How does a protein grip a surface that is mostly polar? This site, spread over loops, strands and a piece of helix, mixes histidines and charges of both signs with a few hydrophobic side chains, and any polar group a binder covers gives up contact with water. The target is a DUF2513 domain-containing protein from Pseudomonas, possibly just one domain of it, and the binder is a nanobody. All structures and changes in binding here are predicted, not measured.

Target sequence: MKRDWELVREILLDIEALDKGHHFFPHRIENHSSDSVSYHLHLLEQAGLVECADHRPLSGELVRIGKALTLTGHDLLDLIRDENLWVLKKAFLTEHLGGITIDALKTTMALYPSDSGASFNVSRHAQNDAVFN

Starting nanobody: QVQLQESGGGLVQAGGSLRLSCAASGSTSGIQEMGWYRQAPGKQRELVAHSADDGWTYYADSVKGRFTISRDNAKNTVYLQMNSLKPEDTAVYYCNAIALANENTLEDYWGQGTQVTVSS

Residues are numbered sequentially along each chain, not by an antibody scheme. Substitutions are always in the binder, and each step is compared with the template, the best design so far.

Q: What happens on changing glutamine 32 to threonine, in CDR1?

A: The variant scores far below the template, which stays. Gln32 lies against target His22 and hydrogen-bonds to target His23 and the backbone of Gly21 and His23. Threonine is shorter and branched, so it may be unable to serve this loop, though no reliable pose emerges to show it.

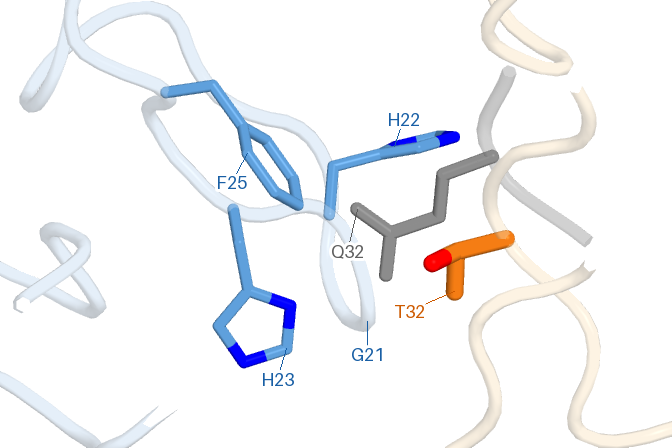
Glutamine 32 to threonine near target Gly21, His22, His23 and Phe25, with the old side chain gray, the new one orange and target residues blue. Dashes in these pictures mark polar contacts in a single prediction; some don't hold up in repeat predictions, and the text doesn't count them.

Q: How does aspartate 108 to alanine, in CDR3, fare?

A: It is predicted to destabilize the complex greatly and is dropped. Asp108 hydrogen-bonds to target His55 and rests against Pro57. The variant cannot be placed with confidence, but a methyl group cannot make that bond, a likely reason for the loss.

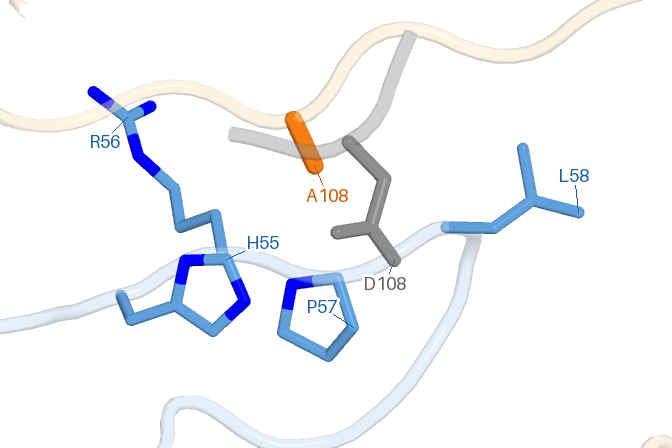
Aspartate 108 to alanine beside target His55, Arg56, Pro57 and Leu58.

Q: What follows from tryptophan 56 to glutamine, in CDR2?

A: This scores below the template and is set aside. Trp56 covers target His27, Arg28 and Glu30 and hydrogen-bonds to the glutamate. Glutamine can also donate hydrogen bonds but lacks the broad aromatic face, which probably matters here. Its own position remains uncertain.

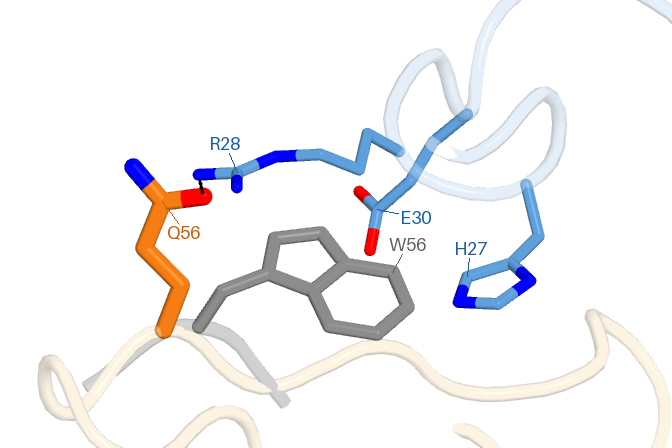
Tryptophan 56 to glutamine near target His27, Arg28 and Glu30.

Q: And isoleucine 98 to glycine, in CDR3?

A: The design falls far below the template and is discarded. Ile98 sits against the rings of target Phe25 and His55. No dependable model of the variant results, but glycine presumably removes that hydrophobic cover and loosens the base of the loop.

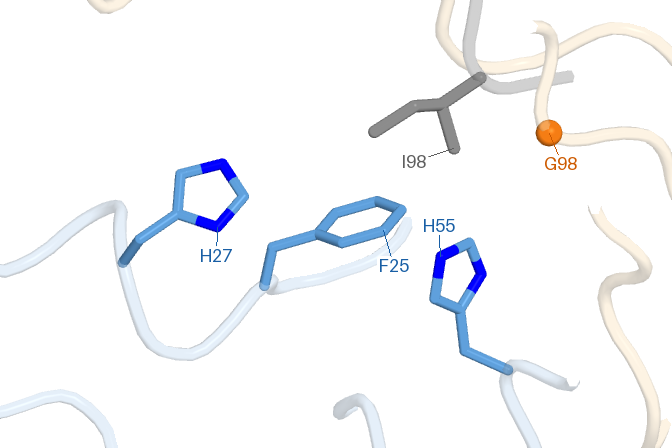
Isoleucine 98 to glycine near target Phe25, His27 and His55.

Q: What comes of combining glutamate 33 to isoleucine in CDR1 with threonine 105 to arginine and leucine 106 to asparagine in CDR3?

A: Strong destabilization is predicted, so the template stands. Glu33 hydrogen-bonds to target His27, Thr105 touches target Arg56, and Leu106 nestles among target His23, Phe25, His55 and Ile65. Losing a polar partner, pairing positive charges or burying an amide could each hurt. The pose is unresolved, and no single substitution can be blamed.

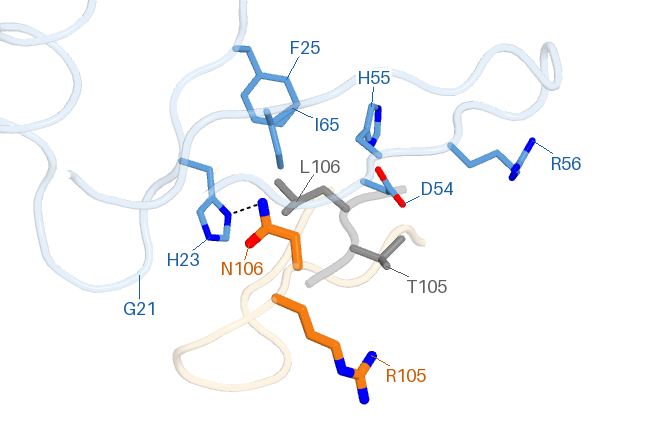
Leucine 106 to asparagine and threonine 105 to arginine near target His23, Phe25, His55, Arg56 and Ile65.

Q: What does alanine 52 to serine do in CDR2?

A: It scores below the template and is not kept. Either residue only grazes target Arg28. Elsewhere, binder Glu33 stops packing against target His27, and binder Asp54 comes close to the like-charged target Asp19. The cost therefore seems indirect, arising from shifted neighbours.

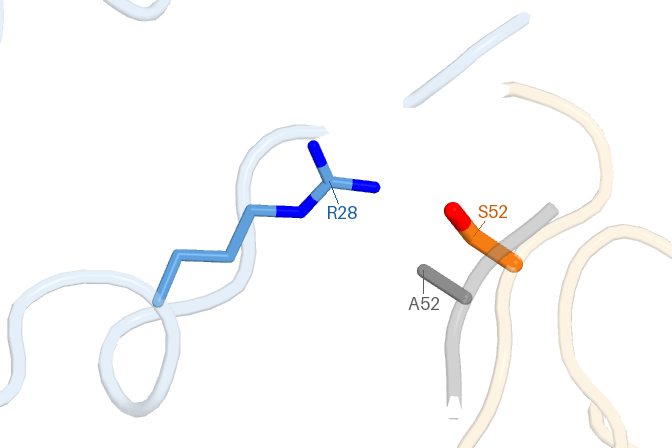
Alanine 52 to serine beside target Arg28.

Q: How does CDR3 respond to asparagine 104 to glutamine, leucine 106 to asparagine and aspartate 108 to serine together?

A: The trio scores far lower, and none is retained. In the template, the backbones of Asn104 and Leu106 pair with the target strand at Asp54 and Arg56, while Asn104 also hydrogen-bonds to target Lys67. The variant has no trustworthy pose. Given the earlier alanine result, losing Asp108 is a suspect, but it is not isolated.

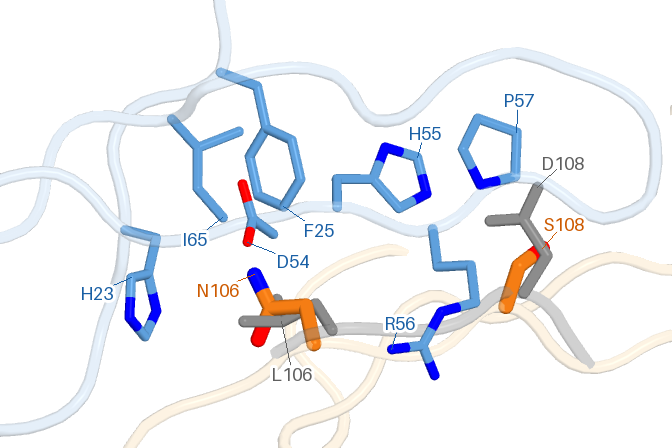
Leucine 106 to asparagine and aspartate 108 to serine, laid onto the template's pose near target Phe25, His55, Arg56 and Pro57.

Q: What about alanine 52 to valine, aspartate 54 to leucine and leucine 106 to phenylalanine?

A: Together they are predicted to destabilize the complex severely, leaving the template unchanged. Leucine cannot form the salt bridge from binder Asp54 to target Arg28, valine adds bulk near that arginine, and phenylalanine may crowd target Phe25 and His55. With no clear pose, these remain possibilities.

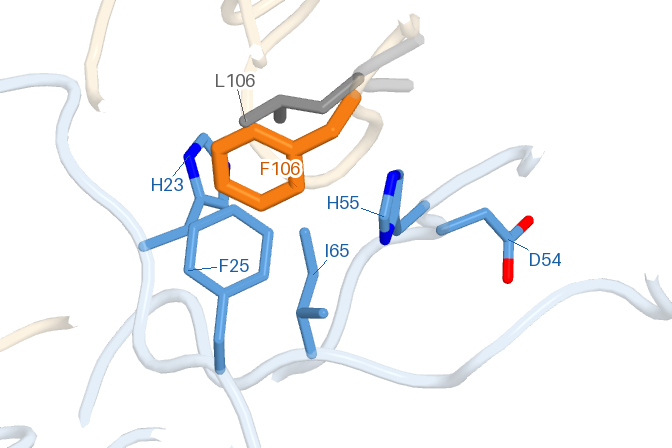
Leucine 106 to phenylalanine, laid onto the template's pose near target His23, Phe25, His55 and Ile65.

Q: What is the effect of leucine 106 to alanine?

A: It scores above the template and replaces it. Ala106 gives up target His23 and Ile65 but still touches Phe25 and His55 and keeps the backbone pairing. Binder Leu100 and the backbone of Glu103 now reach target His23. Binder Gln32 gains packing against target Phe25, while losing its bonds to the Gly21 backbone and His23 side chain. The smaller residue plausibly lets its neighbours settle closer.

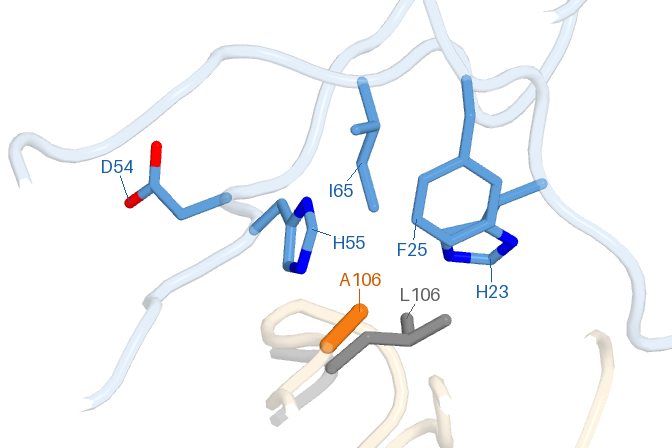
Leucine 106 to alanine near target His23, Phe25, Asp54, His55 and Ile65.

Q: With Ala106 in place, how does glutamine 32 to asparagine do?

A: It scores far below the template and is left out. Asn32 still touches target His22 and bonds to the His23 backbone, and it adds a bond to the Gly21 backbone, but the packing against Phe25 disappears. That loss may contribute, although the contacts hardly explain so large a drop.

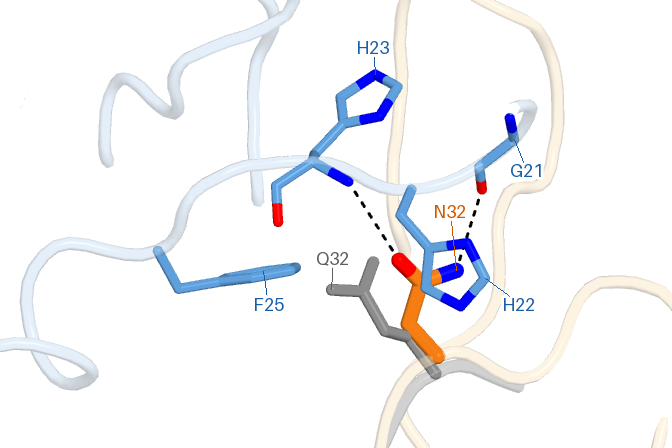
Glutamine 32 to asparagine near target Gly21, His22, His23 and Phe25.

Q: What results from aspartate 108 to lysine?

A: A large destabilization is predicted, so Asp108 stays. The aspartate touches and hydrogen-bonds to target His55, whereas lysine is long, positive and unable to accept a hydrogen bond. The variant's placement is uncertain, but this and the alanine result both suggest a need for an acceptor.

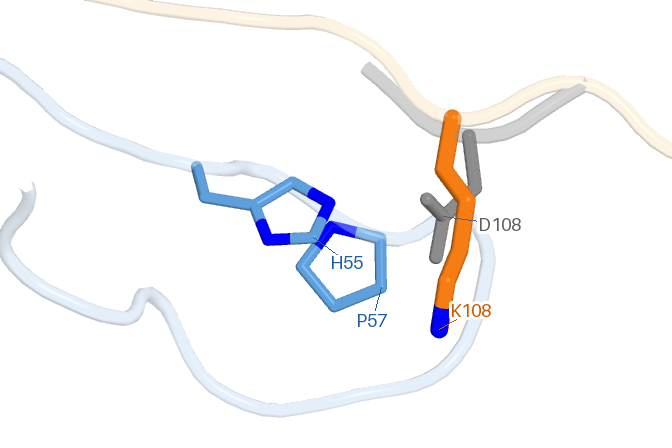
Aspartate 108 to lysine, laid onto the template's pose beside target His55 and Pro57.

Q: How do aspartate 53 to asparagine, aspartate 54 to glutamate and aspartate 108 to glutamate fare as a set?

A: They score far below the template and are dropped. These binder aspartates engage target His22, Arg28 and His55, respectively. The first loses its charge and the others lengthen, so similar chemistry may not preserve the geometry. No credible pose emerges, and their effects cannot be separated.

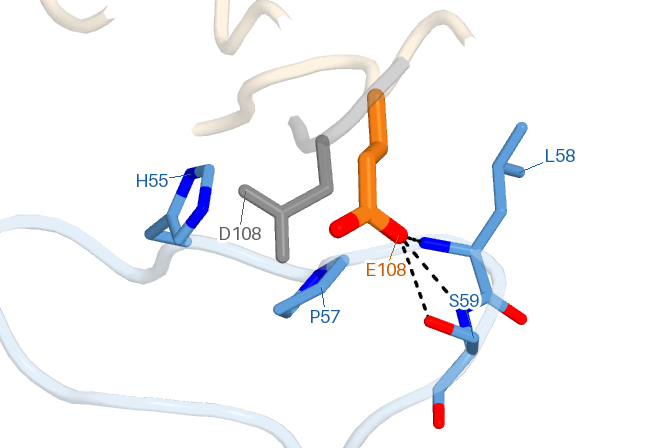
Aspartate 108 to glutamate near target His55, Pro57, Leu58 and Ser59.

Q: What happens with tyrosine 58 to arginine, in CDR2?

A: It is predicted to stabilize the complex and joins the template. Tyr58 leans on target Glu30, whereas Arg58 lies against target His27. Its flat, charged tip may suit the histidine ring, and the nearby glutamate may attract it, although no salt bridge appears in this model.

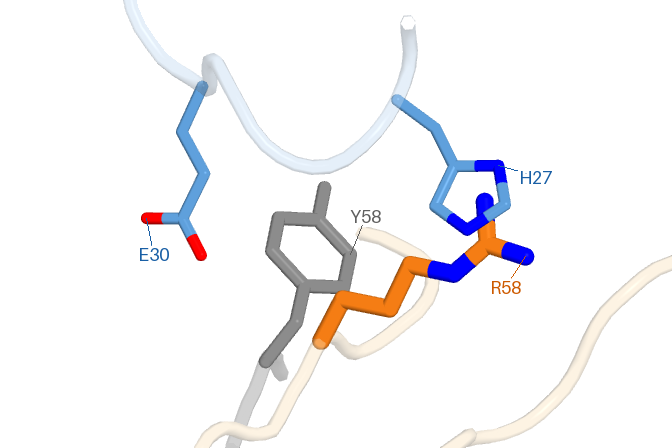
Tyrosine 58 to arginine beside target His27 and Glu30.

Q: What do glycine 30 to phenylalanine, glutamine 32 to asparagine and aspartate 54 to glutamine do together?

A: The combination scores above the template, and all three carry forward. Gly30 has no steady contact, but Phe30 covers target Gly21. Asn32 holds the glutamine's contacts, including target Phe25, and its backbone bonds to target Arg28. Gln54 abandons the salt bridge to that arginine, and binder Glu33 forms one instead. The backbone of binder Ile31 also bonds to target His22, while Trp56 comes off target Glu30.

No substitution can take sole credit. Since asparagine alone scores far lower on the earlier template, its effect apparently depends on its surroundings.

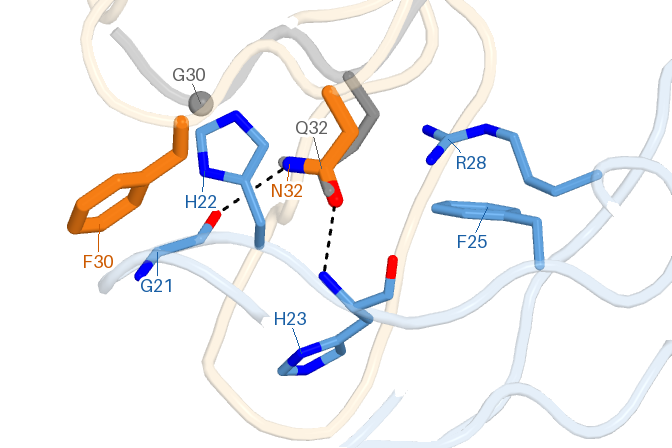
Glutamine 32 to asparagine and glycine 30 to phenylalanine near target Gly21, His22, His23, Phe25 and Arg28.

Q: Where does glutamate 103 to threonine, in CDR3, lead?

A: It scores about level with the template, which is kept. Both residues bond to target His23 through their own backbone, so the side chain probably matters little. Binder Arg58 trades its packing on target His27 for a salt bridge to Glu30, with no evident net gain.

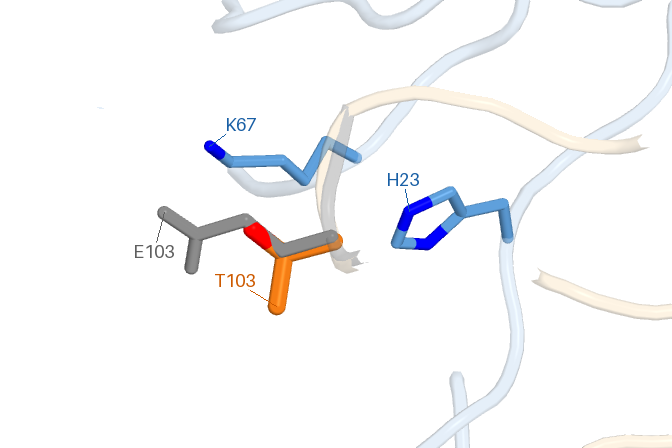
Glutamate 103 to threonine near target His23 and Lys67.

Q: What follows from phenylalanine 30 to histidine, alanine 52 to proline and arginine 58 to leucine?

A: The set is predicted to destabilize the complex markedly and is not adopted. Histidine is a more polar cover for target Gly21, proline may distort CDR2 near target Arg28, and leucine removes the charge lying against target His27 and Glu30. The pose is too uncertain to choose among these causes.

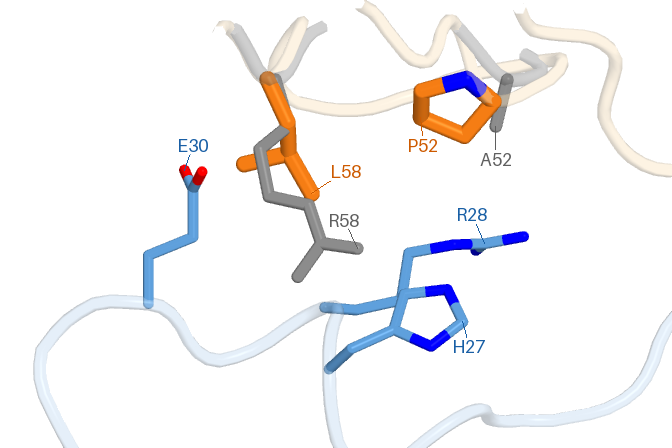
Arginine 58 to leucine and alanine 52 to proline, laid onto the template's pose near target His27, Arg28 and Glu30.

The best design carries Phe30, Asn32, Gln54, Arg58 and Ala106. It scores far above the starting nanobody, and its interface is predicted with confidence.

Final nanobody: QVQLQESGGGLVQAGGSLRLSCAASGSTSFINEMGWYRQAPGKQRELVAHSADQGWTRYADSVKGRFTISRDNAKNTVYLQMNSLKPEDTAVYYCNAIALANENTAEDYWGQGTQVTVSS

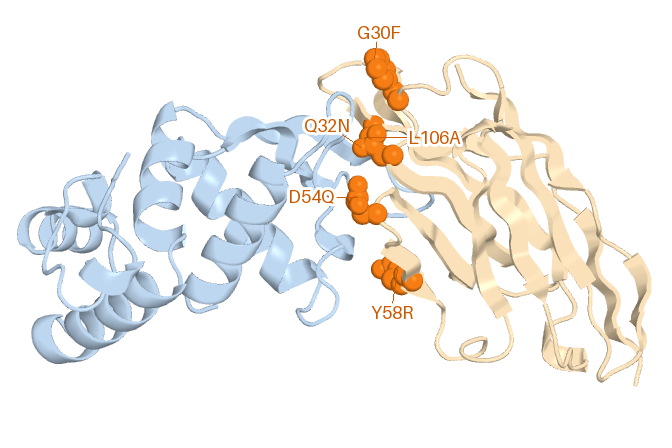
The whole final complex, with the target pale blue, the binder pale orange and side chains that differ from the start as orange spheres.

Along the target strand from Asp54 to Arg56, the predictions favor backbone pairing through binder positions 104 and 106, with a small alanine at 106. They favor hydrophobic Ile98 over target Phe25 and His55, and Asp108 as that histidine's hydrogen-bond partner.

Around target His27, Arg28 and Glu30, they favor aromatic Trp56 and positive Arg58, with Glu33 supplying a salt bridge. The target loop from Gly21 to His23 is best served by an amide at binder position 32: glutamine, or asparagine in the company of Phe30 and Gln54, with binder Asp53 bonding to His22.

The predictions argue against stripping Ile98 or Trp56, replacing Asp108, putting serine at 52 or shortening Gln32 on its own. Position 103 tolerates either glutamate or threonine.